# Side-chain replacements in a minibinder against mannose-6-phosphate isomerase

The target is mannose-6-phosphate isomerase from Pseudomonadota.

Target sequence: MLKNFLDAKKQTLAKSHDGTGEYDLFEIWKPADFSSNVDFIDRVVIPPKSSVGYHKHANNEEMYIVLEGQGEMKLNGKKVFIKKGDMILNQPFAEHGLVNNSDCVIDILVIQVSI

Starting binder sequence: LRRKIEAFQREMDRRLAAMRRIDSKDVEALARASNEIRRFVERFARENRGEEVDRAALEGFQKLREVVVEKQRF

Predicted starting complex, target first:
């Protein structure tokens, strides 16, 4: 099966994990597309001054891949700057959040796999 | 065999509905529920044989992951 994530339908949503502002979600691959334990592959666009609230995951791994932009993450309590080309892997039961404190969007791919 | 698959699907629906009611912030409860449902699907697949059983089990795993996405998306 072939997909181009630029063709995915945009959904504008608000308050990711009690964060601020809106974000755009592009669902690319869904659970029904996989025979393995992959939960999803999504593209997420986070405009300036929006955030993904700090939260904890259950028994899954989640990776962010930064396609464009820059911002600040909190990873298990520690602040980390992120930029284009960075890859962030959140282990099971890890905590993370993301704030776009820049003037540009943050464009990321998000991959989650359950264990 | 058809009656067993239908019973499995009804029980899956009940278990998935219960998991949906767990608070998204209660990650330990979500993990326990997902593990219990996964084991339920595995047991069904182990105790029964056939292409229809394999398809029902695969669908069960996929539905479980749909609930995980609802509760745990990024």

All structures and outcomes described here are computed, and none is confirmed by experiment.

## The loop before helix 2 and the C-terminal end

Step 1 makes the replacement K25Y at a binder loop lysine that forms a salt bridge with target Asp18. With this change, affinity will probably stay about the same, and the starting design remains the parent, the best design so far. Tyr25 hydrogen-bonds to the same aspartate, so one polar contact appears to substitute for another.

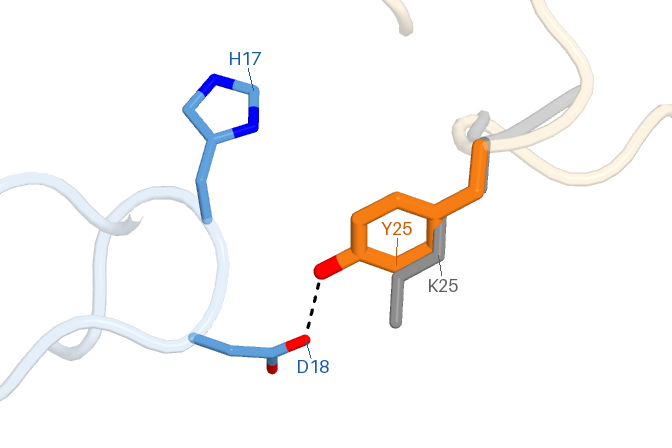
K25Y near target His17 and Asp18, with the old side chain gray, the new one orange and target residues blue. These views use one predicted model apiece and draw its polar contacts as dashes; the description keeps to bonds found in a majority of the models.

Step 2 evaluates V69R/F74I. In helix 3, binder Val69 rests against target Pro31, Asp39 and Phe40, while the terminal Phe74 lies among target Tyr23, Val44, Val52, Tyr64 and Val110. This binder is predicted to bind more strongly and becomes the parent. Arg69 adds a salt bridge to target Glu27, and Ile74 touches target Phe40, Val52 and Val110, with new backbone hydrogen bonds to Tyr64 and His96. Either replacement could account for the gain.

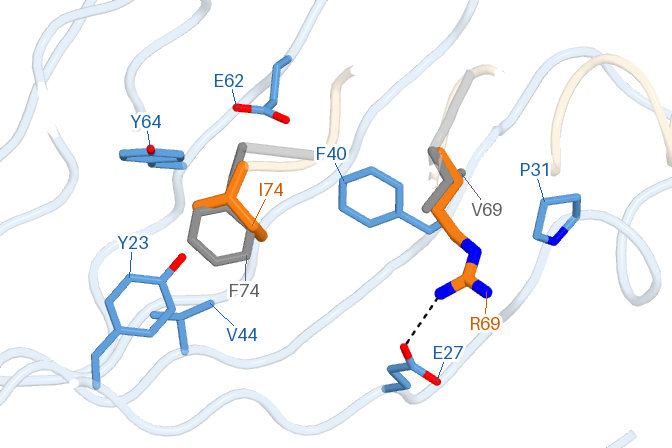
V69R/F74I with target Tyr23, Glu27, Pro31, Phe40 and Tyr64.

Step 3, R73I, replaces a binder tail arginine that pairs with target Glu27 and leans on Phe40. What it produces is weaker predicted binding, and the parent stands. Ile73 contacts target Leu25 and Phe40 but cannot form the salt bridge. That loss probably outweighs a new bridge between binder Arg69 and target Asp42.

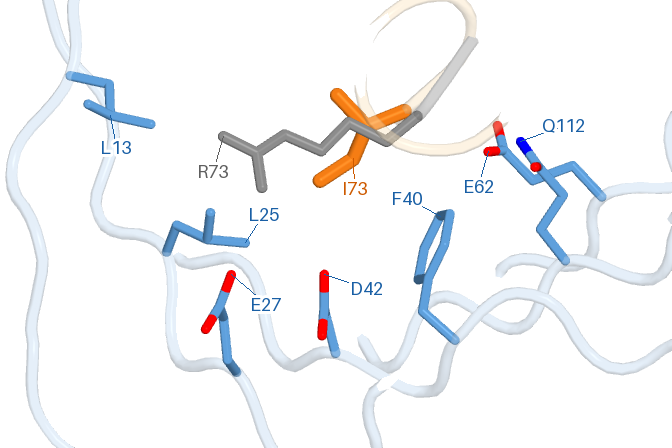
R73I with target Leu25, Glu27, Phe40 and Asp42.

## The faces of helices 2 and 3

Step 4 combines A31T/L58M, where binder Ala31 of helix 2 touches target Asn59 and Phe93, and binder Leu58 of helix 3 touches target Ser35. If the pair is introduced, binding is expected to weaken, so it is dropped. Both new residues keep the same partners, and the contacts do not explain the decline.

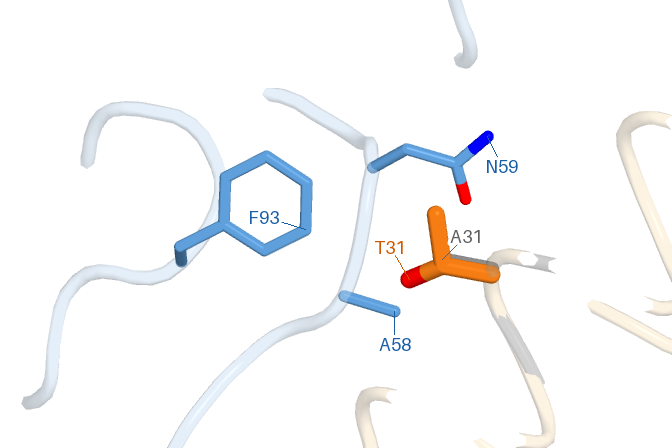
A31T with target Ala58, Asn59 and Phe93.

Step 5 is R65V/I74L. Binder Arg65 hydrogen-bonds to the target backbone at Phe34, Ser36 and Val38, and binder Ile74 meets target Phe40, Val52 and Val110. The variant should, by prediction, bind less tightly than the parent and is not kept. Leu74 finds much the same neighbors as the original phenylalanine, but Val65 loses the hydrogen bonds to the target backbone. This loss is the likelier cause, although the pair does not isolate it.

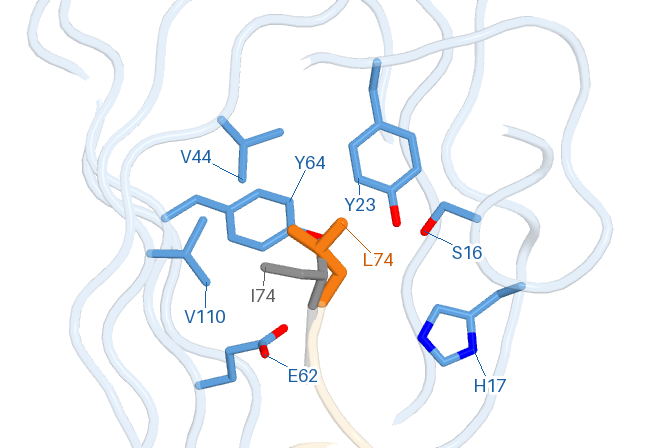
I74L with target Tyr23, Val44, Tyr64 and Val110.

Step 6, Q62M/Q72L, changes two glutamines in helix 3 of the binder. Gln62 hydrogen-bonds to the backbone of target Ala32 and Phe34, and Gln72 to target Asn60 and the Ala58 backbone. With both replaced, predicted affinity falls sharply, and the parent is retained. The variant cannot be placed reliably on the target. Neither new side chain can donate a hydrogen bond, which may explain the result.

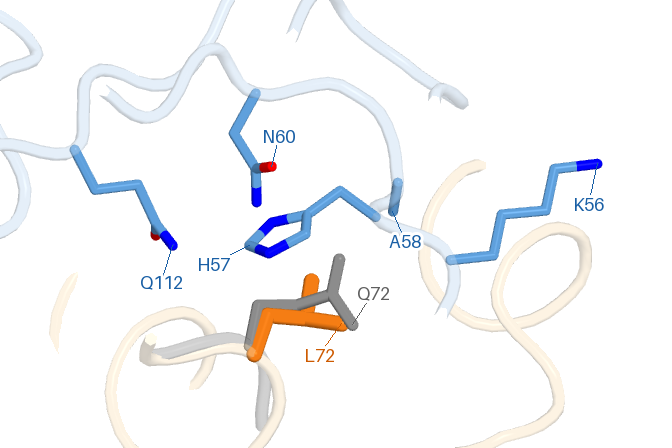
Q72L with target His57, Ala58, Asn60 and Gln112.

## The terminal pocket and positions outside it

Step 7 evaluates I74Y, at the binder isoleucine lying against target Phe40, Val52 and Val110. This binder is computed to bind more strongly and is carried forward. Tyr74 packs among target Tyr23, Leu25, Phe40, Asp42, Val44 and Val110, and hydrogen-bonds to Asp42. A ring tipped with a hydroxyl seems to suit a largely hydrophobic pocket that also holds a carboxylate.

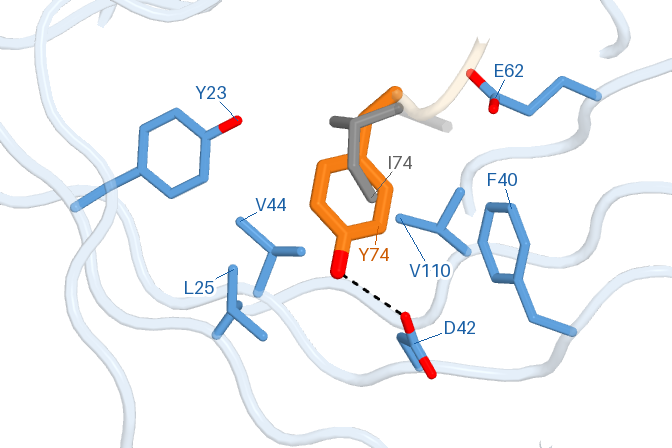
I74Y with target Tyr23, Leu25, Phe40, Asp42 and Val44.

Step 8 places A17E in helix 1, where binder Ala17 has no lasting contact with the target. The result is essentially unaltered predicted binding, and the parent stays. Glu17 also finds no steady partner, which probably explains why the added charge matters little.

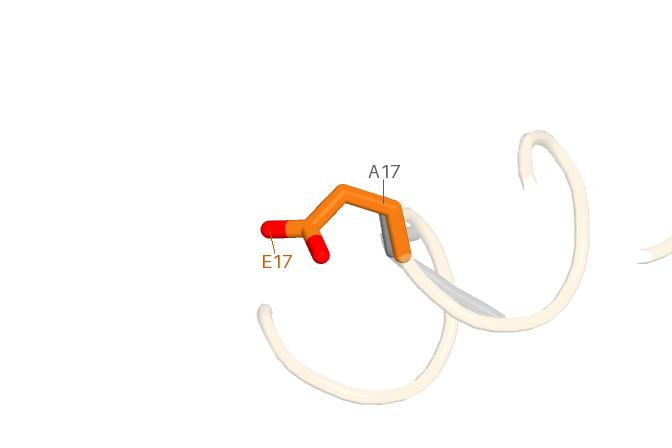
A17E, with no target residue near enough to be drawn.

Step 9, Y74W, exchanges the binder tyrosine that occupies the pocket and bonds to target Asp42. If tryptophan is introduced, binding is expected to weaken greatly, so tyrosine is kept. Trp74 reaches target Ile46 and Leu98 and hydrogen-bonds to Tyr23, but gives up Leu25, Phe40 and Asp42. The larger ring may fit the pocket poorly despite its new contacts.

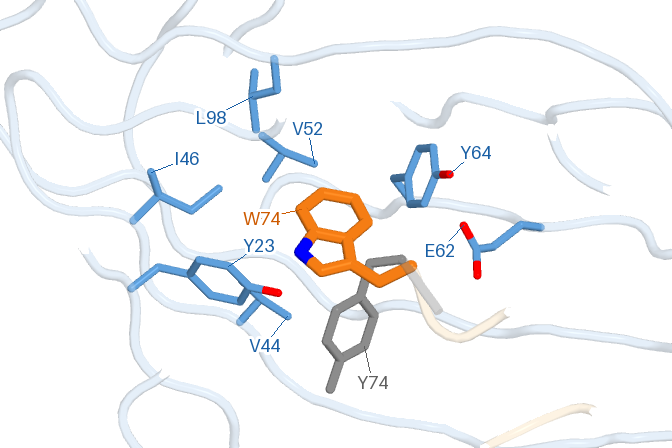
Y74W with target Tyr23, Val44, Ile46, Tyr64 and Leu98.

## The polar contacts of helix 3

Step 10 is E66A/Q72K. Binder Glu66 touches target Pro31, while binder Gln72 sits against target His57 and Ala58 and bonds to Asn60. The variant is predicted to bind far less tightly than the parent and is discarded. No dependable arrangement of the complex emerges. Lysine may be a poor match for the glutamine's partners, but a contribution from E66A cannot be excluded.

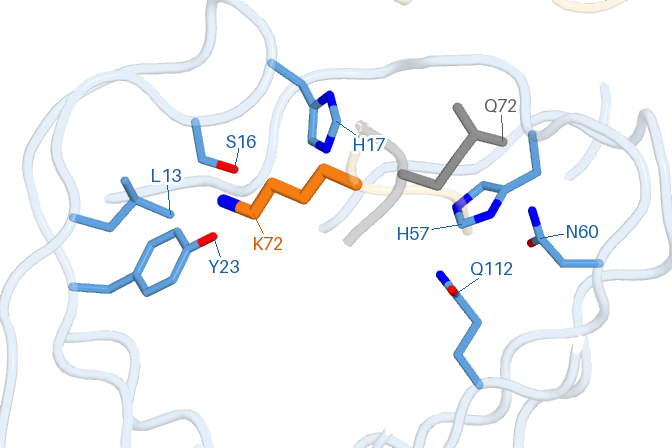
Q72K, overlaid on the parent's pose, with target His17, His57, Asn60 and Gln112.

Step 11 makes Q72D alone, at the same glutamine bonded to target Asn60 and the Ala58 backbone. In this case, modelled affinity stays roughly level, and the parent is unchanged. Asp72 preserves both hydrogen bonds and the packing against target His57 and Ala58, suggesting that a shorter polar side chain can do the same job.

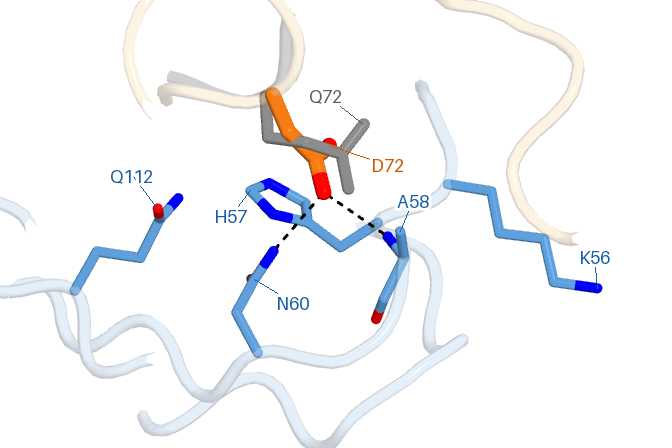
Q72D with target His57, Ala58, Asn60 and Gln112.

Step 12 evaluates R65N/Y74Q, changing the binder arginine that bonds to the backbone of target Phe34, Ser36 and Val38, and the tyrosine beside target Asp42. This binder is predicted to bind far more weakly and is set aside. Its position on the target is uncertain. Asparagine lacks the reach of arginine and glutamine lacks an aromatic surface, so either or both may be responsible.

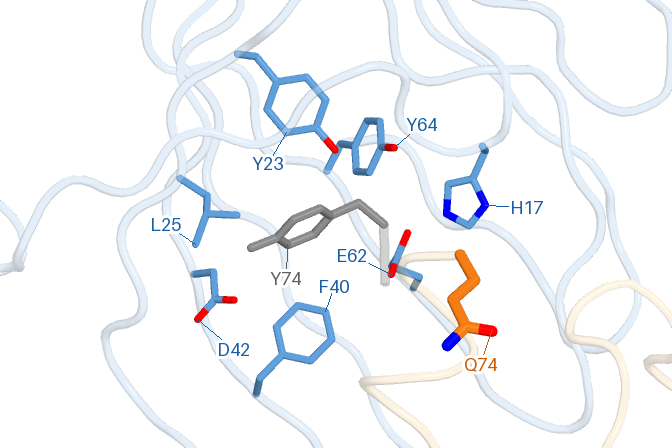
Y74Q, overlaid on the parent's pose, with target Tyr23, Leu25, Phe40 and Asp42.

## Helix 2 and its surroundings

Step 13, K25N, removes the binder lysine paired with target Asp18. What follows is weaker predicted binding, so lysine stays. Asn25 makes no persistent contact with the target. Since tyrosine is tolerated here, the likely problem is insufficient length more than lost charge.

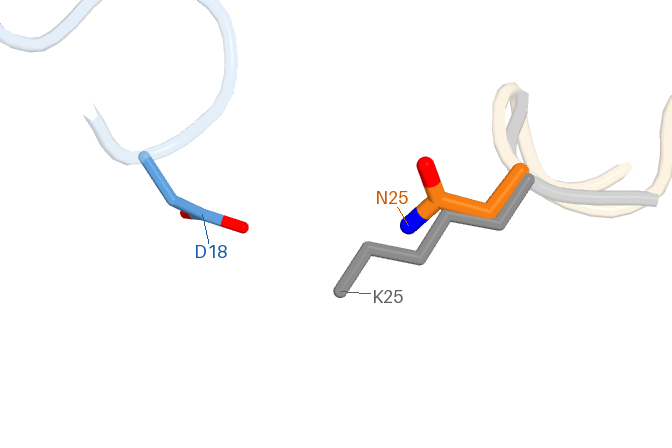
K25N with target Asp18.

Step 14 is S34F, at a binder serine in helix 2 that hydrogen-bonds to target Asn59. If phenylalanine is introduced, binding is expected to improve, and this variant becomes the parent. The ring lies against target Asn59 and Ser114. Binder Arg65 gains a salt bridge to target Asp39, while binder Asn35 loses its bond to target Asn59. Broader packing plausibly more than repays the lost hydrogen bonds.

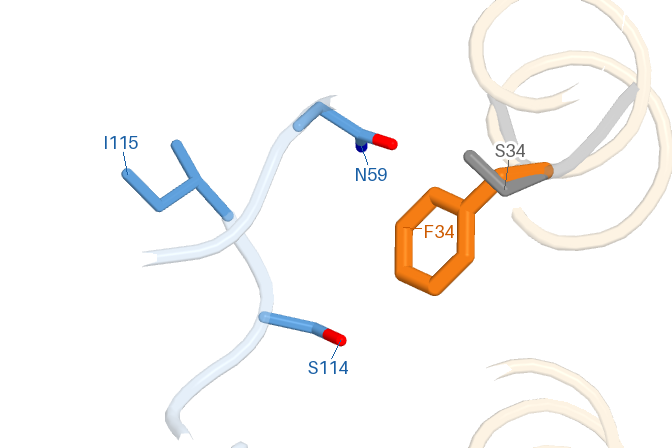
S34F with target Asn59, Ser114 and Ile115.

Step 15 combines V27L/V68Y. Binder Val27 of helix 2 nestles against target Lys56, His57, Ala58 and Phe93, whereas binder Val68 of helix 3 only grazes target Asp39, Asn60, Gln112 and Ser114. The variant is computed to bind far less tightly than the parent and is not adopted. It yields no trustworthy model of the complex. Both side chains grow, so crowding at either site is a possible cause.

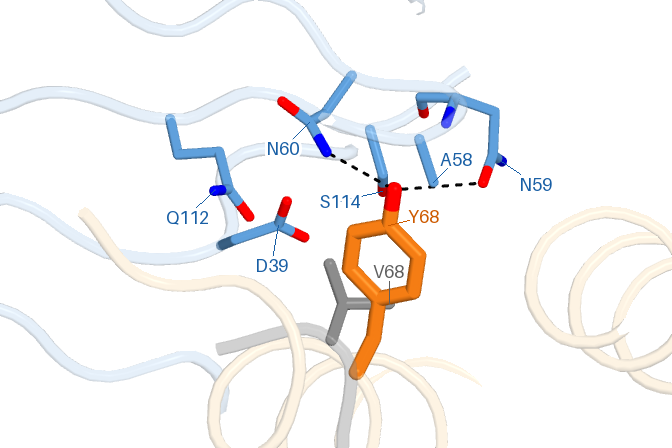
V68Y with target Asp39, Asn60, Gln112 and Ser114.

Step 16, S24E/L64N, alters binder Ser24 in the loop and Leu64 in helix 3, neither in steady contact with the target. With these replacements, predicted affinity increases, and both are kept. Glu24 hydrogen-bonds to target His17, while Asn64 has no steady partner. Binder Asn35 regains its bond to target Asn59, which binder Phe34 no longer touches, and binder Tyr74 adds packing against target Tyr64. The longer reach of glutamate is a plausible reason, but neither replacement is tested alone.

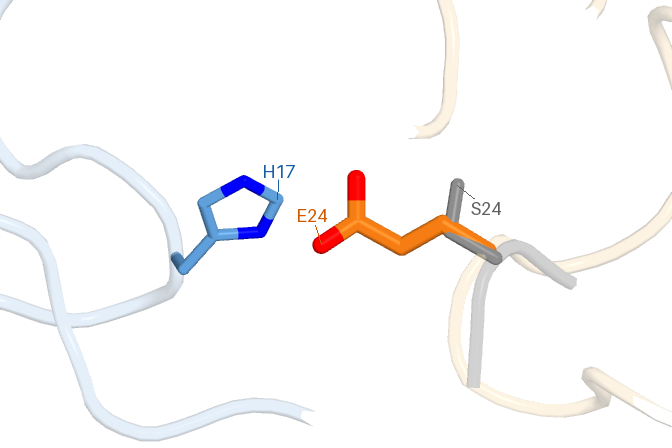
S24E with target His17.

## The interface as a whole

The best design comes from step 16 and carries S24E/S34F/L64N/V69R/F74Y relative to the start. It is predicted to bind far more strongly than the starting binder, and its interface is modelled with confidence.

Final binder sequence: LRRKIEAFQREMDRRLAAMRRIDEKDVEALARAFNEIRRFVERFARENRGEEVDRAALEGFQKNREVVREKQRY

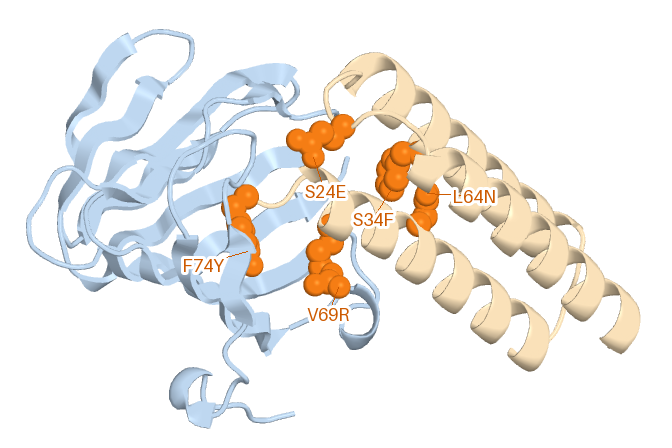
The final complex, with the target pale blue, the binder pale orange and side chains that differ from the start as orange spheres.

The predictions favor a binder anchored by helix 3 and its tail. Tyrosine is preferred to isoleucine or tryptophan at position 74, where it combines hydrophobic packing with a hydrogen bond to target Asp42. Arginines at 69 and 73 meet target Glu27. Binder Gln62 and Arg65 hydrogen-bond to the target backbone, and position 72 accepts glutamine or aspartate, although the case for keeping these three positions polar rests on paired replacements.

Around helix 2, the predictions favor phenylalanine at binder position 34, a side chain at 25 long and polar enough to bond with target Asp18, and Glu24 together with Asn64. They disfavor tryptophan at 74, isoleucine at 73 and asparagine at 25. Larger residues at 27, 31 or 68 also call for caution, since each appears only in a pair with weaker predicted binding.